The target is the cell filamentation protein Fic from Corynebacterium.

Target sequence: MSVEHLLLIAREFCRLYRVRIVSFAALAAAAGASTASVEGIPIYGTRQESAAALENVLRAVPALNAKNEEFAHFCAQVYLSVTEVM

Starting minibinder: SFSKDSKKQLRNILKIFRKAQALIEAGNYDPDSLDIDVDALDDEEKFYFGYVHILLIILKRIYKKSGKRAKKAAKIFLKQINDGIKELEELLN

Structure prediction before any mutation:
């Protein structure tokens, strides 16, 4: 998942739950984790593993001023639905 | 069985999914056409609204580039929404 797509998701979540983005670096780290590779070899072999990586980083490195647990879960669910078309 | 408040919440989520289903089936990918007062939604209902709202936003972006790709993506998203409707209907019965 790209940082641009994660930002789109974050903007929608923040509007709905009236929270704010406080760390763009956390969003970038989470997006990077979902596509992580070593020497050009992807670390994660399934979309489910990549979604879990995204969710784990968003839980560990808060991107929002509040509701980071809910946000992490929301991003993982959206990720699973949209990666088939992107 | 669910409480009265929980059943009302599930029916509201079902209504959200059915609105999204109808828009996608009609080829209308305008997220504002959902016509849902988000301030009236609780946090659980907002989750599902946000989910279908994002799917429409993505469909609209794909459609701007390719109508063929948008139809393919719509078919995939409809399957996911239809599975959700089925599960919600089972929970309400």

Every structure and binding effect described here is predicted by computation, not measured.

Q: The baseline, our best design so far, is initially the starting sequence. Its I58, in helix 2, touches the target's V82 and M86. Compare I58->V with it: which is predicted to bind more tightly?

A: Neither; they look equivalent, so the baseline stays. The shorter valine keeps target V82 and lets go of M86, suggesting that the latter contact is dispensable.

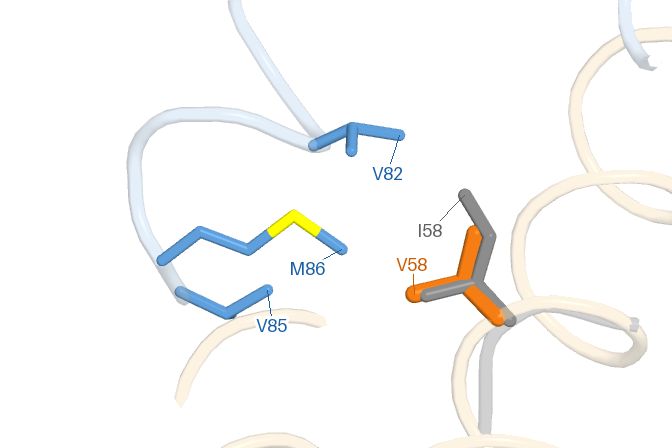
I58->V beside target V82, V85 and M86, with the old side chain gray, the new one orange and target residues blue. Each close-up shows one of several predicted models, with close polar atoms joined by dashes; only those that persist from model to model count as bonds in the text.

Q: Binder I54, in helix 2, nestles among the target's L8, I9, E12, F74 and V78. True or false: I54->E would boost predicted affinity.

A: False; it falls sharply, and the candidate cannot be placed reliably on the target. Burying a carboxylate in a mostly greasy pocket, next to the target's own acidic E12, is probably very costly.

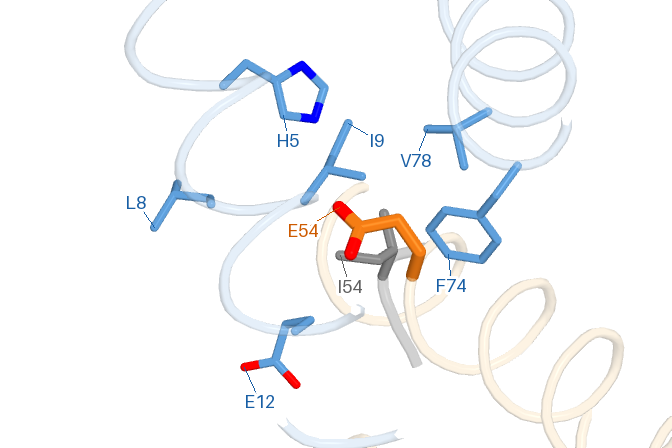
I54->E with target L8, I9, E12, F74 and V78.

Q: Binder D43, in helix 2, forms a salt bridge with target K67 and meets target Y17 through packing and a backbone hydrogen bond. Does D43->L undermine the baseline's predicted binding?

A: Yes, it does. Leucine preserves both interactions with Y17 but cannot pair with K67, so the missing salt bridge is the likely cause.

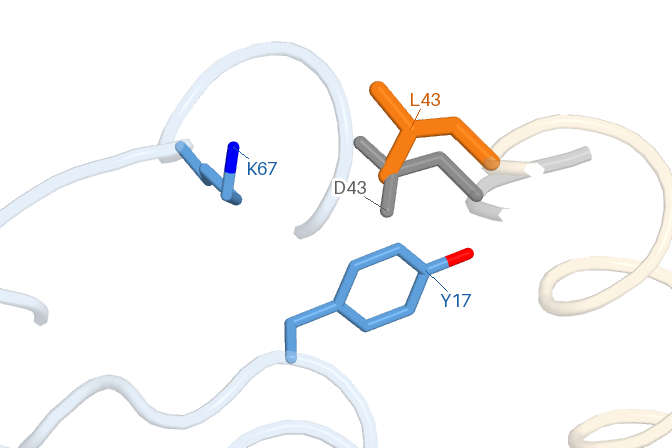
D43->L with target Y17 and K67.

Q: Binder F77, in helix 3, lies against the target's V82 and V85. Which should bind more tightly in the model, F77->Q or the baseline?

A: The baseline. Glutamine only grazes V85, and binder I58 loses target M86. A new hydrogen bond from binder Q80 to target E84 apparently cannot replace a phenyl ring covering the valines.

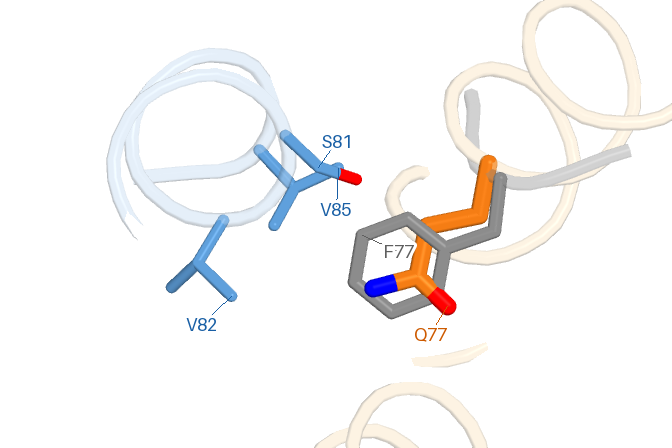
F77->Q with target S81, V82 and V85.

Q: Binder I54 fills the pocket around target F74 and V78, while binder F77 covers target V82 and V85. True or false: I54->T/F77->Y would raise predicted affinity.

A: False; it goes down. Threonine reaches only V78, tyrosine trades V85 for target S81, and binder I58 and A73 lose their contacts. Both mutations bring a hydroxyl to a hydrophobic surface, and either could be responsible.

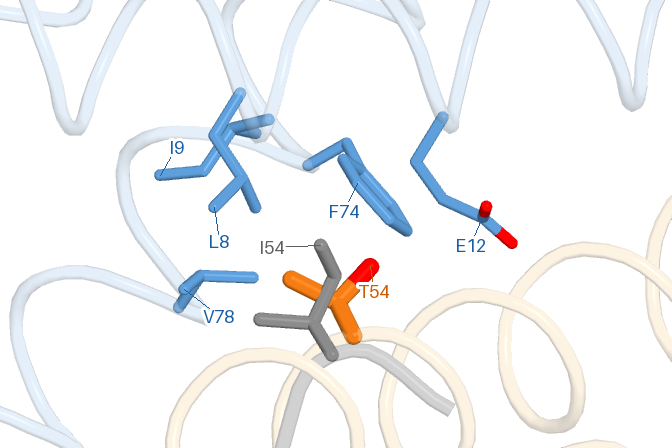
I54->T with target L8, I9, E12, F74 and V78.

Q: Binder I57, in helix 2, rests on target L8. Is I57->F expected to undermine the baseline's hold on the target?

A: Yes, severely, and no trustworthy binding arrangement emerges. Phenylalanine is hydrophobic too, so the trouble may be shape: a broad, rigid ring might not fit where isoleucine does.

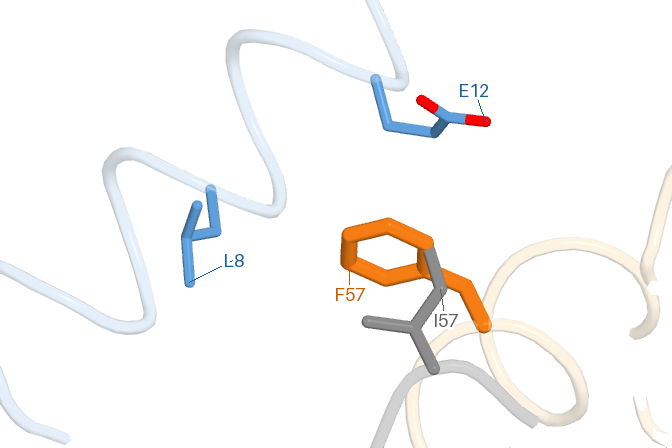
I57->F with target L8 and E12.

Q: Binder D43 pairs with target K67. Binder K46, also in helix 2, touches target L16 and Y17 and hydrogen-bonds to the L16 backbone. Which has the tighter predicted binding, D43->N/K46->R or the baseline?

A: The baseline. Asparagine keeps Y17 but loses the salt bridge, while arginine keeps the hydrogen bond but stops packing against L16. The lost charge pair echoes D43->L, though arginine may contribute.

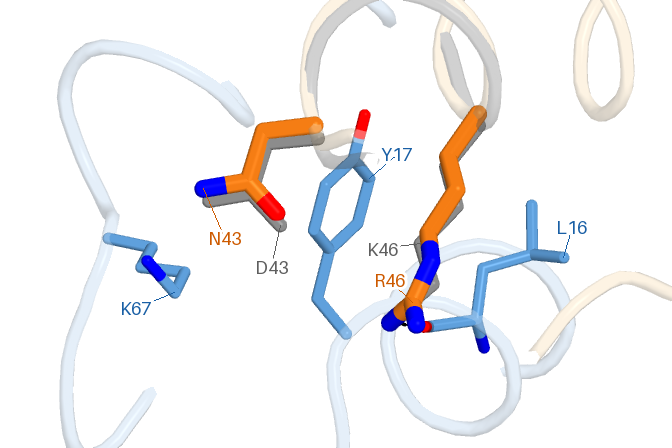
D43->N/K46->R with target L16, Y17 and K67.

Q: Binder V38 sits in a loop and leans on target L16. True or false: V38->T would boost computed affinity.

A: False; it stays about level, and the baseline keeps valine. Threonine has nearly the same shape and still touches L16, so this spot seems to tolerate a hydroxyl.

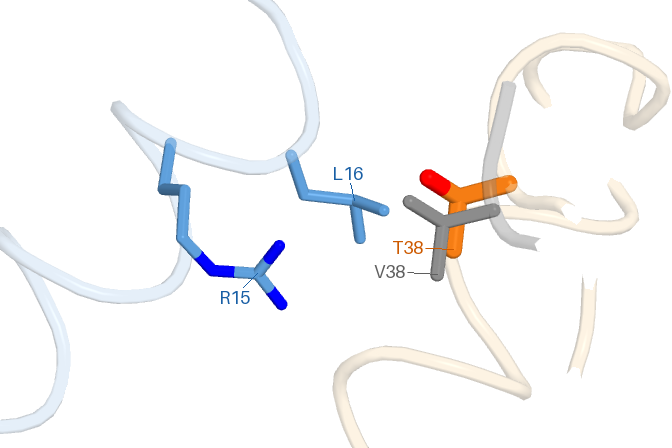
V38->T with target R15 and L16.

Q: In helix 2, binder Y51 touches target V78 and S81 and hydrogen-bonds to the serine, while binder H53 hydrogen-bonds to target E12. Does Y51->F/H53->R undermine predicted binding?

A: No, it improves it, and this candidate becomes the baseline. Phenylalanine keeps the packing without the hydrogen bond. Arginine forms a salt bridge with E12, although it also approaches the positive target R15. The charge pair may help, but neither mutation was tried alone.

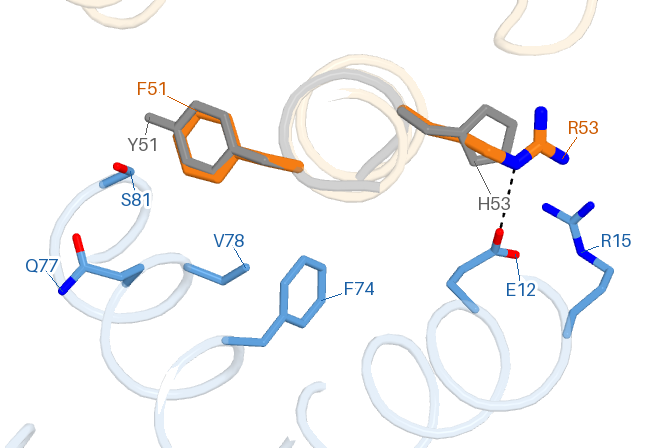
Y51->F/H53->R with target E12, R15, V78 and S81.

Q: Binder F47, in helix 2, sits against target H73, F74 and Q77 and makes a backbone hydrogen bond to target Y17. Binder A73, in helix 3, touches target V85. Which is predicted to bind more tightly, F47->I/A73->K or the baseline?

A: The baseline, by a wide margin. Isoleucine retains only F74. Lysine hydrogen-bonds to the backbone of target V82, but both it and binder F77 lose V85. Packing thins at both ends of the interface, probably outweighing new contacts with target E84 and M86.

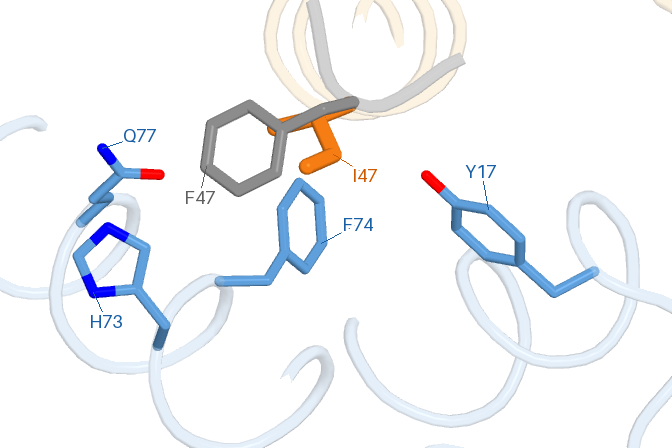
F47->I with target Y17, H73, F74 and Q77.

Q: Binder V38 touches target L16, and binder F47 meets target Y17, H73, F74 and Q77. True or false: V38->M/F47->W would increase modelled affinity.

A: False; it decreases. Methionine adds target R15, and tryptophan keeps all of phenylalanine's partners. Contact with target E12 shifts a little, but these contacts do not explain the loss.

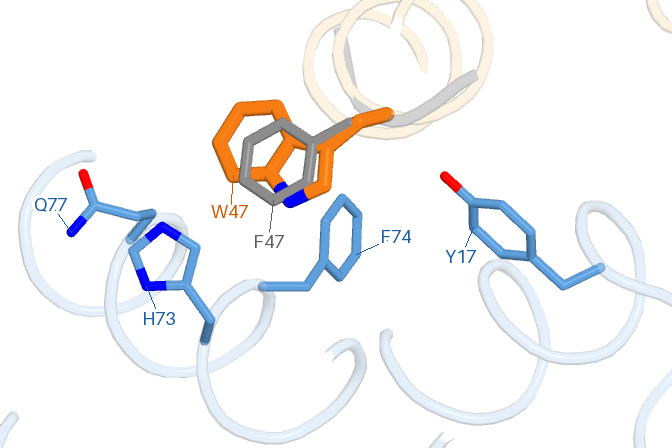
F47->W with target Y17, H73, F74 and Q77.

Q: Binder D43 bridges to target K67, and binder F77 covers target V82 and V85. Does D43->M/F77->R undermine the baseline's predicted affinity?

A: Yes. Methionine touches K67 but offers no opposite charge. Arginine leaves the valines and hydrogen-bonds to the backbone of target S81, while binder A73 and I76 also lose V85. Each mutation removes an interaction that looked useful earlier, so both may contribute.

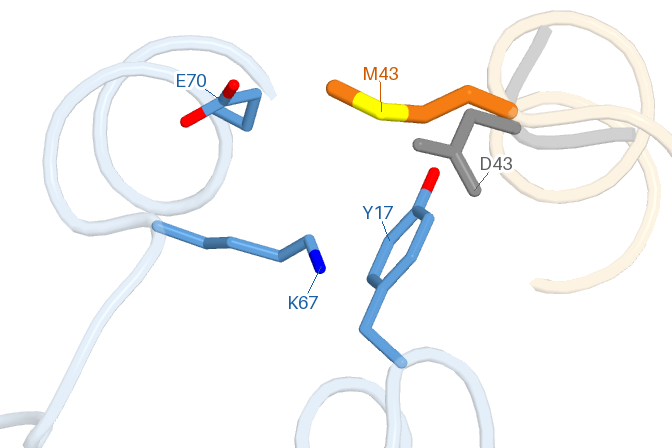
D43->M with target Y17, K67 and E70.

Q: Binder A73 presents its small methyl group to target V85. Compare A73->N with the baseline: which is expected to hold the target more tightly?

A: The baseline. Asparagine still touches V85, but binder I76 loses target E84. A larger, polar side chain may sit poorly against valine, and asparagine is also less comfortable in a helix than alanine.

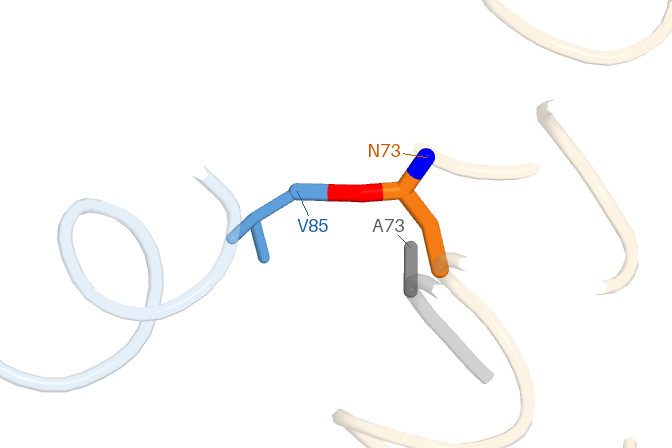
A73->N with target V85.

Q: In the current baseline, binder I57 contacts both L8 and E12 of the target. True or false: I57->N would strengthen predicted binding.

A: False; it weakens greatly. Asparagine makes only glancing contact with either, and binder R61 comes away from L8. Together with I57->F, this suggests that the position needs both a hydrophobic side chain and the right shape.

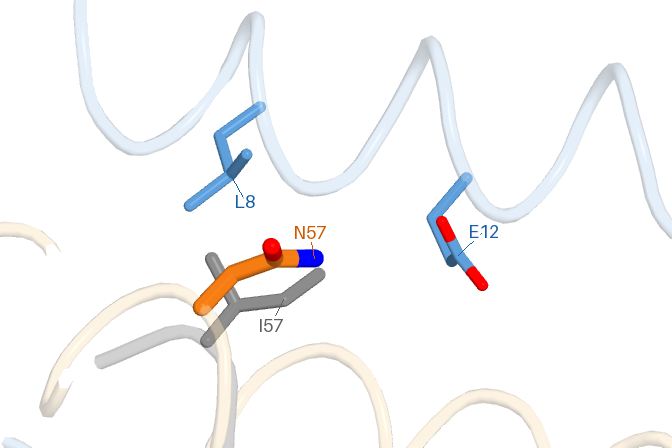
I57->N with target L8 and E12.

Q: Binder D43 and R53 form salt bridges with target K67 and E12, respectively. Does D43->I/R53->N undermine binding in the model?

A: Yes. Isoleucine holds on to target Y17 and asparagine hydrogen-bonds to E12, but both salt bridges disappear. Losing the aspartate hurt on its own earlier, so the effect of replacing the arginine remains unclear.

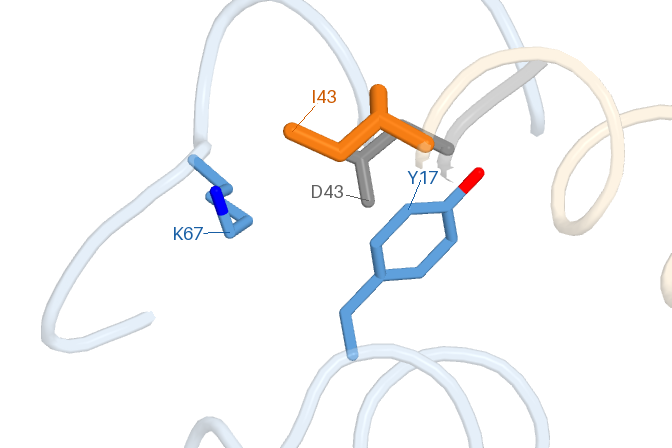
D43->I with target Y17 and K67.

Q: Binder I58 now touches only target V82. Binder Q80, in helix 3, lies against target S81 and hydrogen-bonds to its side chain and backbone. Which is predicted to bind better, I58->V/Q80->M or the baseline?

A: The baseline. Valine keeps V82, and methionine touches S81 without the hydrogen bonds. Since I58->V alone was neutral on the earlier baseline, losing glutamine's polar interactions is the likelier cause.

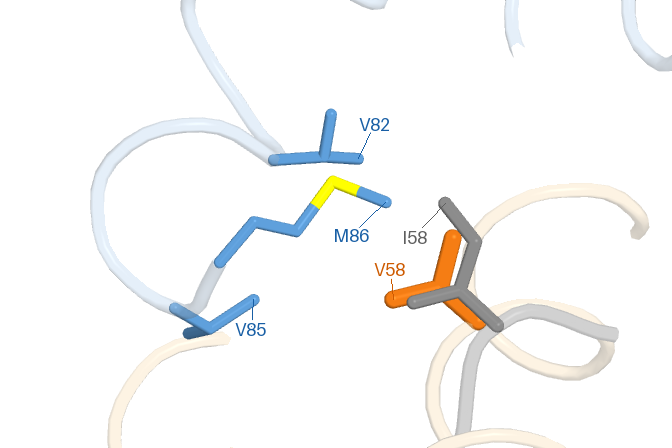
I58->V with target V82, V85 and M86.

Q: Binder S3 lies in a loop near the N-terminus and has no consistent contact with the target. True or false: S3->K would boost predicted affinity.

A: True, it goes up, and K3 joins F51 and R53 in the baseline. Lysine makes no steady contact with the target either, so the interface contacts do not explain this gain.

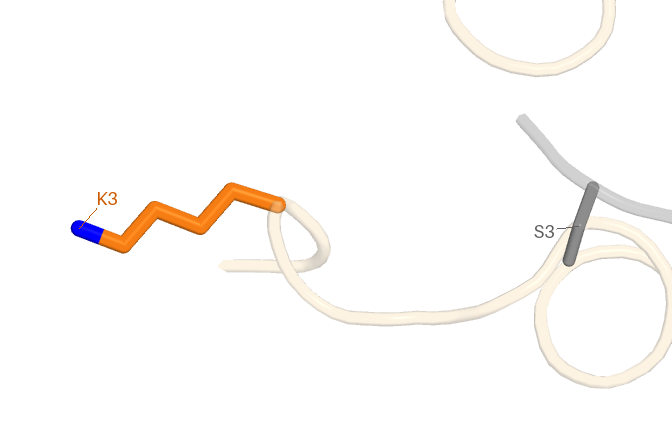
S3->K, with the old binder laid onto the new pose and no target residue close enough to draw.

Q: Binder P31 is a loop residue with no lasting target contact, whereas binder F47 engages target Y17, H73, F74 and Q77. Does P31->D/F47->P undermine the baseline's computed binding?

A: Yes, badly. The new aspartate has no steady partner, and proline merely brushes Y17 and F74. Binder D43 loses its salt bridge, and binder I62 loses target V85. Proline removes the aromatic ring and may distort helix 2, making it the likelier culprit, though the pair was only tested together.

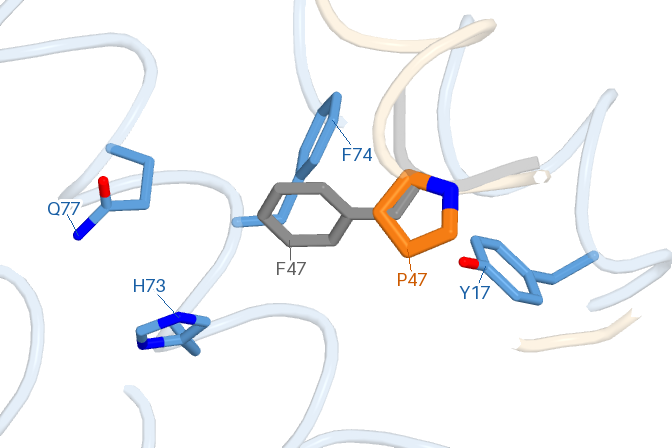
F47->P with target Y17, H73, F74 and Q77.

Q: Binder F51 rests against target V78 and S81, and binder R53 pairs with target E12. Compare F51->K/R53->H with the baseline: which has the higher predicted affinity?

A: Neither; they look equivalent, and the baseline stands. Lysine hydrogen-bonds to S81 and histidine to E12, which also takes a positive charge away from target R15. New hydrogen bonds from binder K46 to target L16 and binder Q80 to target E84 may help offset the lost packing and salt bridge.

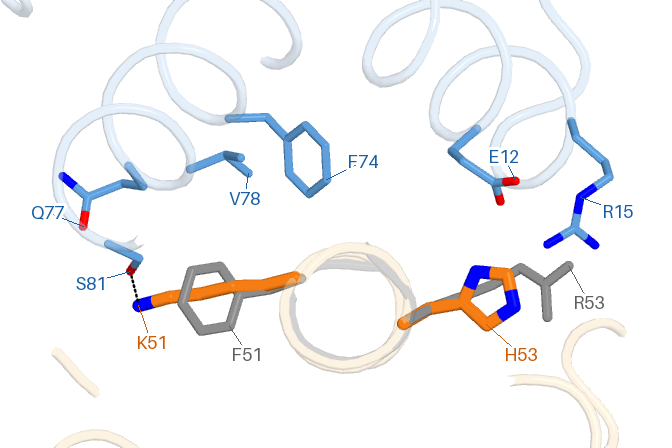
F51->K/R53->H with target E12, R15, V78 and S81.

The best design overall carries S3->K/Y51->F/H53->R. It is predicted to bind far better than the starting minibinder, and its interface is modelled with confidence.

Final sequence: SFKKDSKKQLRNILKIFRKAQALIEAGNYDPDSLDIDVDALDDEEKFYFGFVRILLIILKRIYKKSGKRAKKAAKIFLKQINDGIKELEELLN

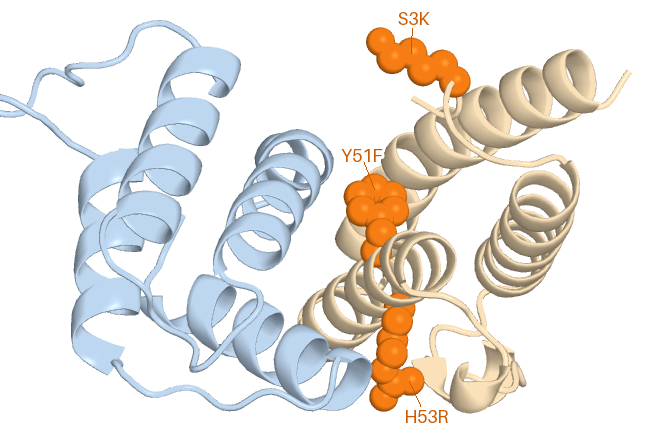
The final complex, with the target pale blue, the binder pale orange and the side chains that differ from the start as orange spheres.

So what does this target want from a binder? The predictions favor a hydrophobic core supplied by helices 2 and 3. Isoleucine suits binder position 54, against target I9, F74 and V78, and position 57, against target L8. Phenylalanine suits binder position 77, over target V82 and V85, with a small alanine at 73. It also looks preferable at binder position 47, beside target H73, F74 and Q77, although that residue was only changed alongside others.

Around that core, the predictions favor an aspartate at binder position 43 to pair with target K67, and a glutamine at 80 to hydrogen-bond with target S81. Binder positions 51 and 53 are more flexible: phenylalanine with arginine does well, and lysine with histidine does about equally. Threonine at 38 and valine at 58 are tolerated, and lysine at 3 is favored for reasons the contacts do not reveal.

The predictions argue against charged or polar side chains at binder positions 54, 57, 73 and 77, a bulky ring at 57, a proline at 47, and any replacement that gives up the negative charge at 43.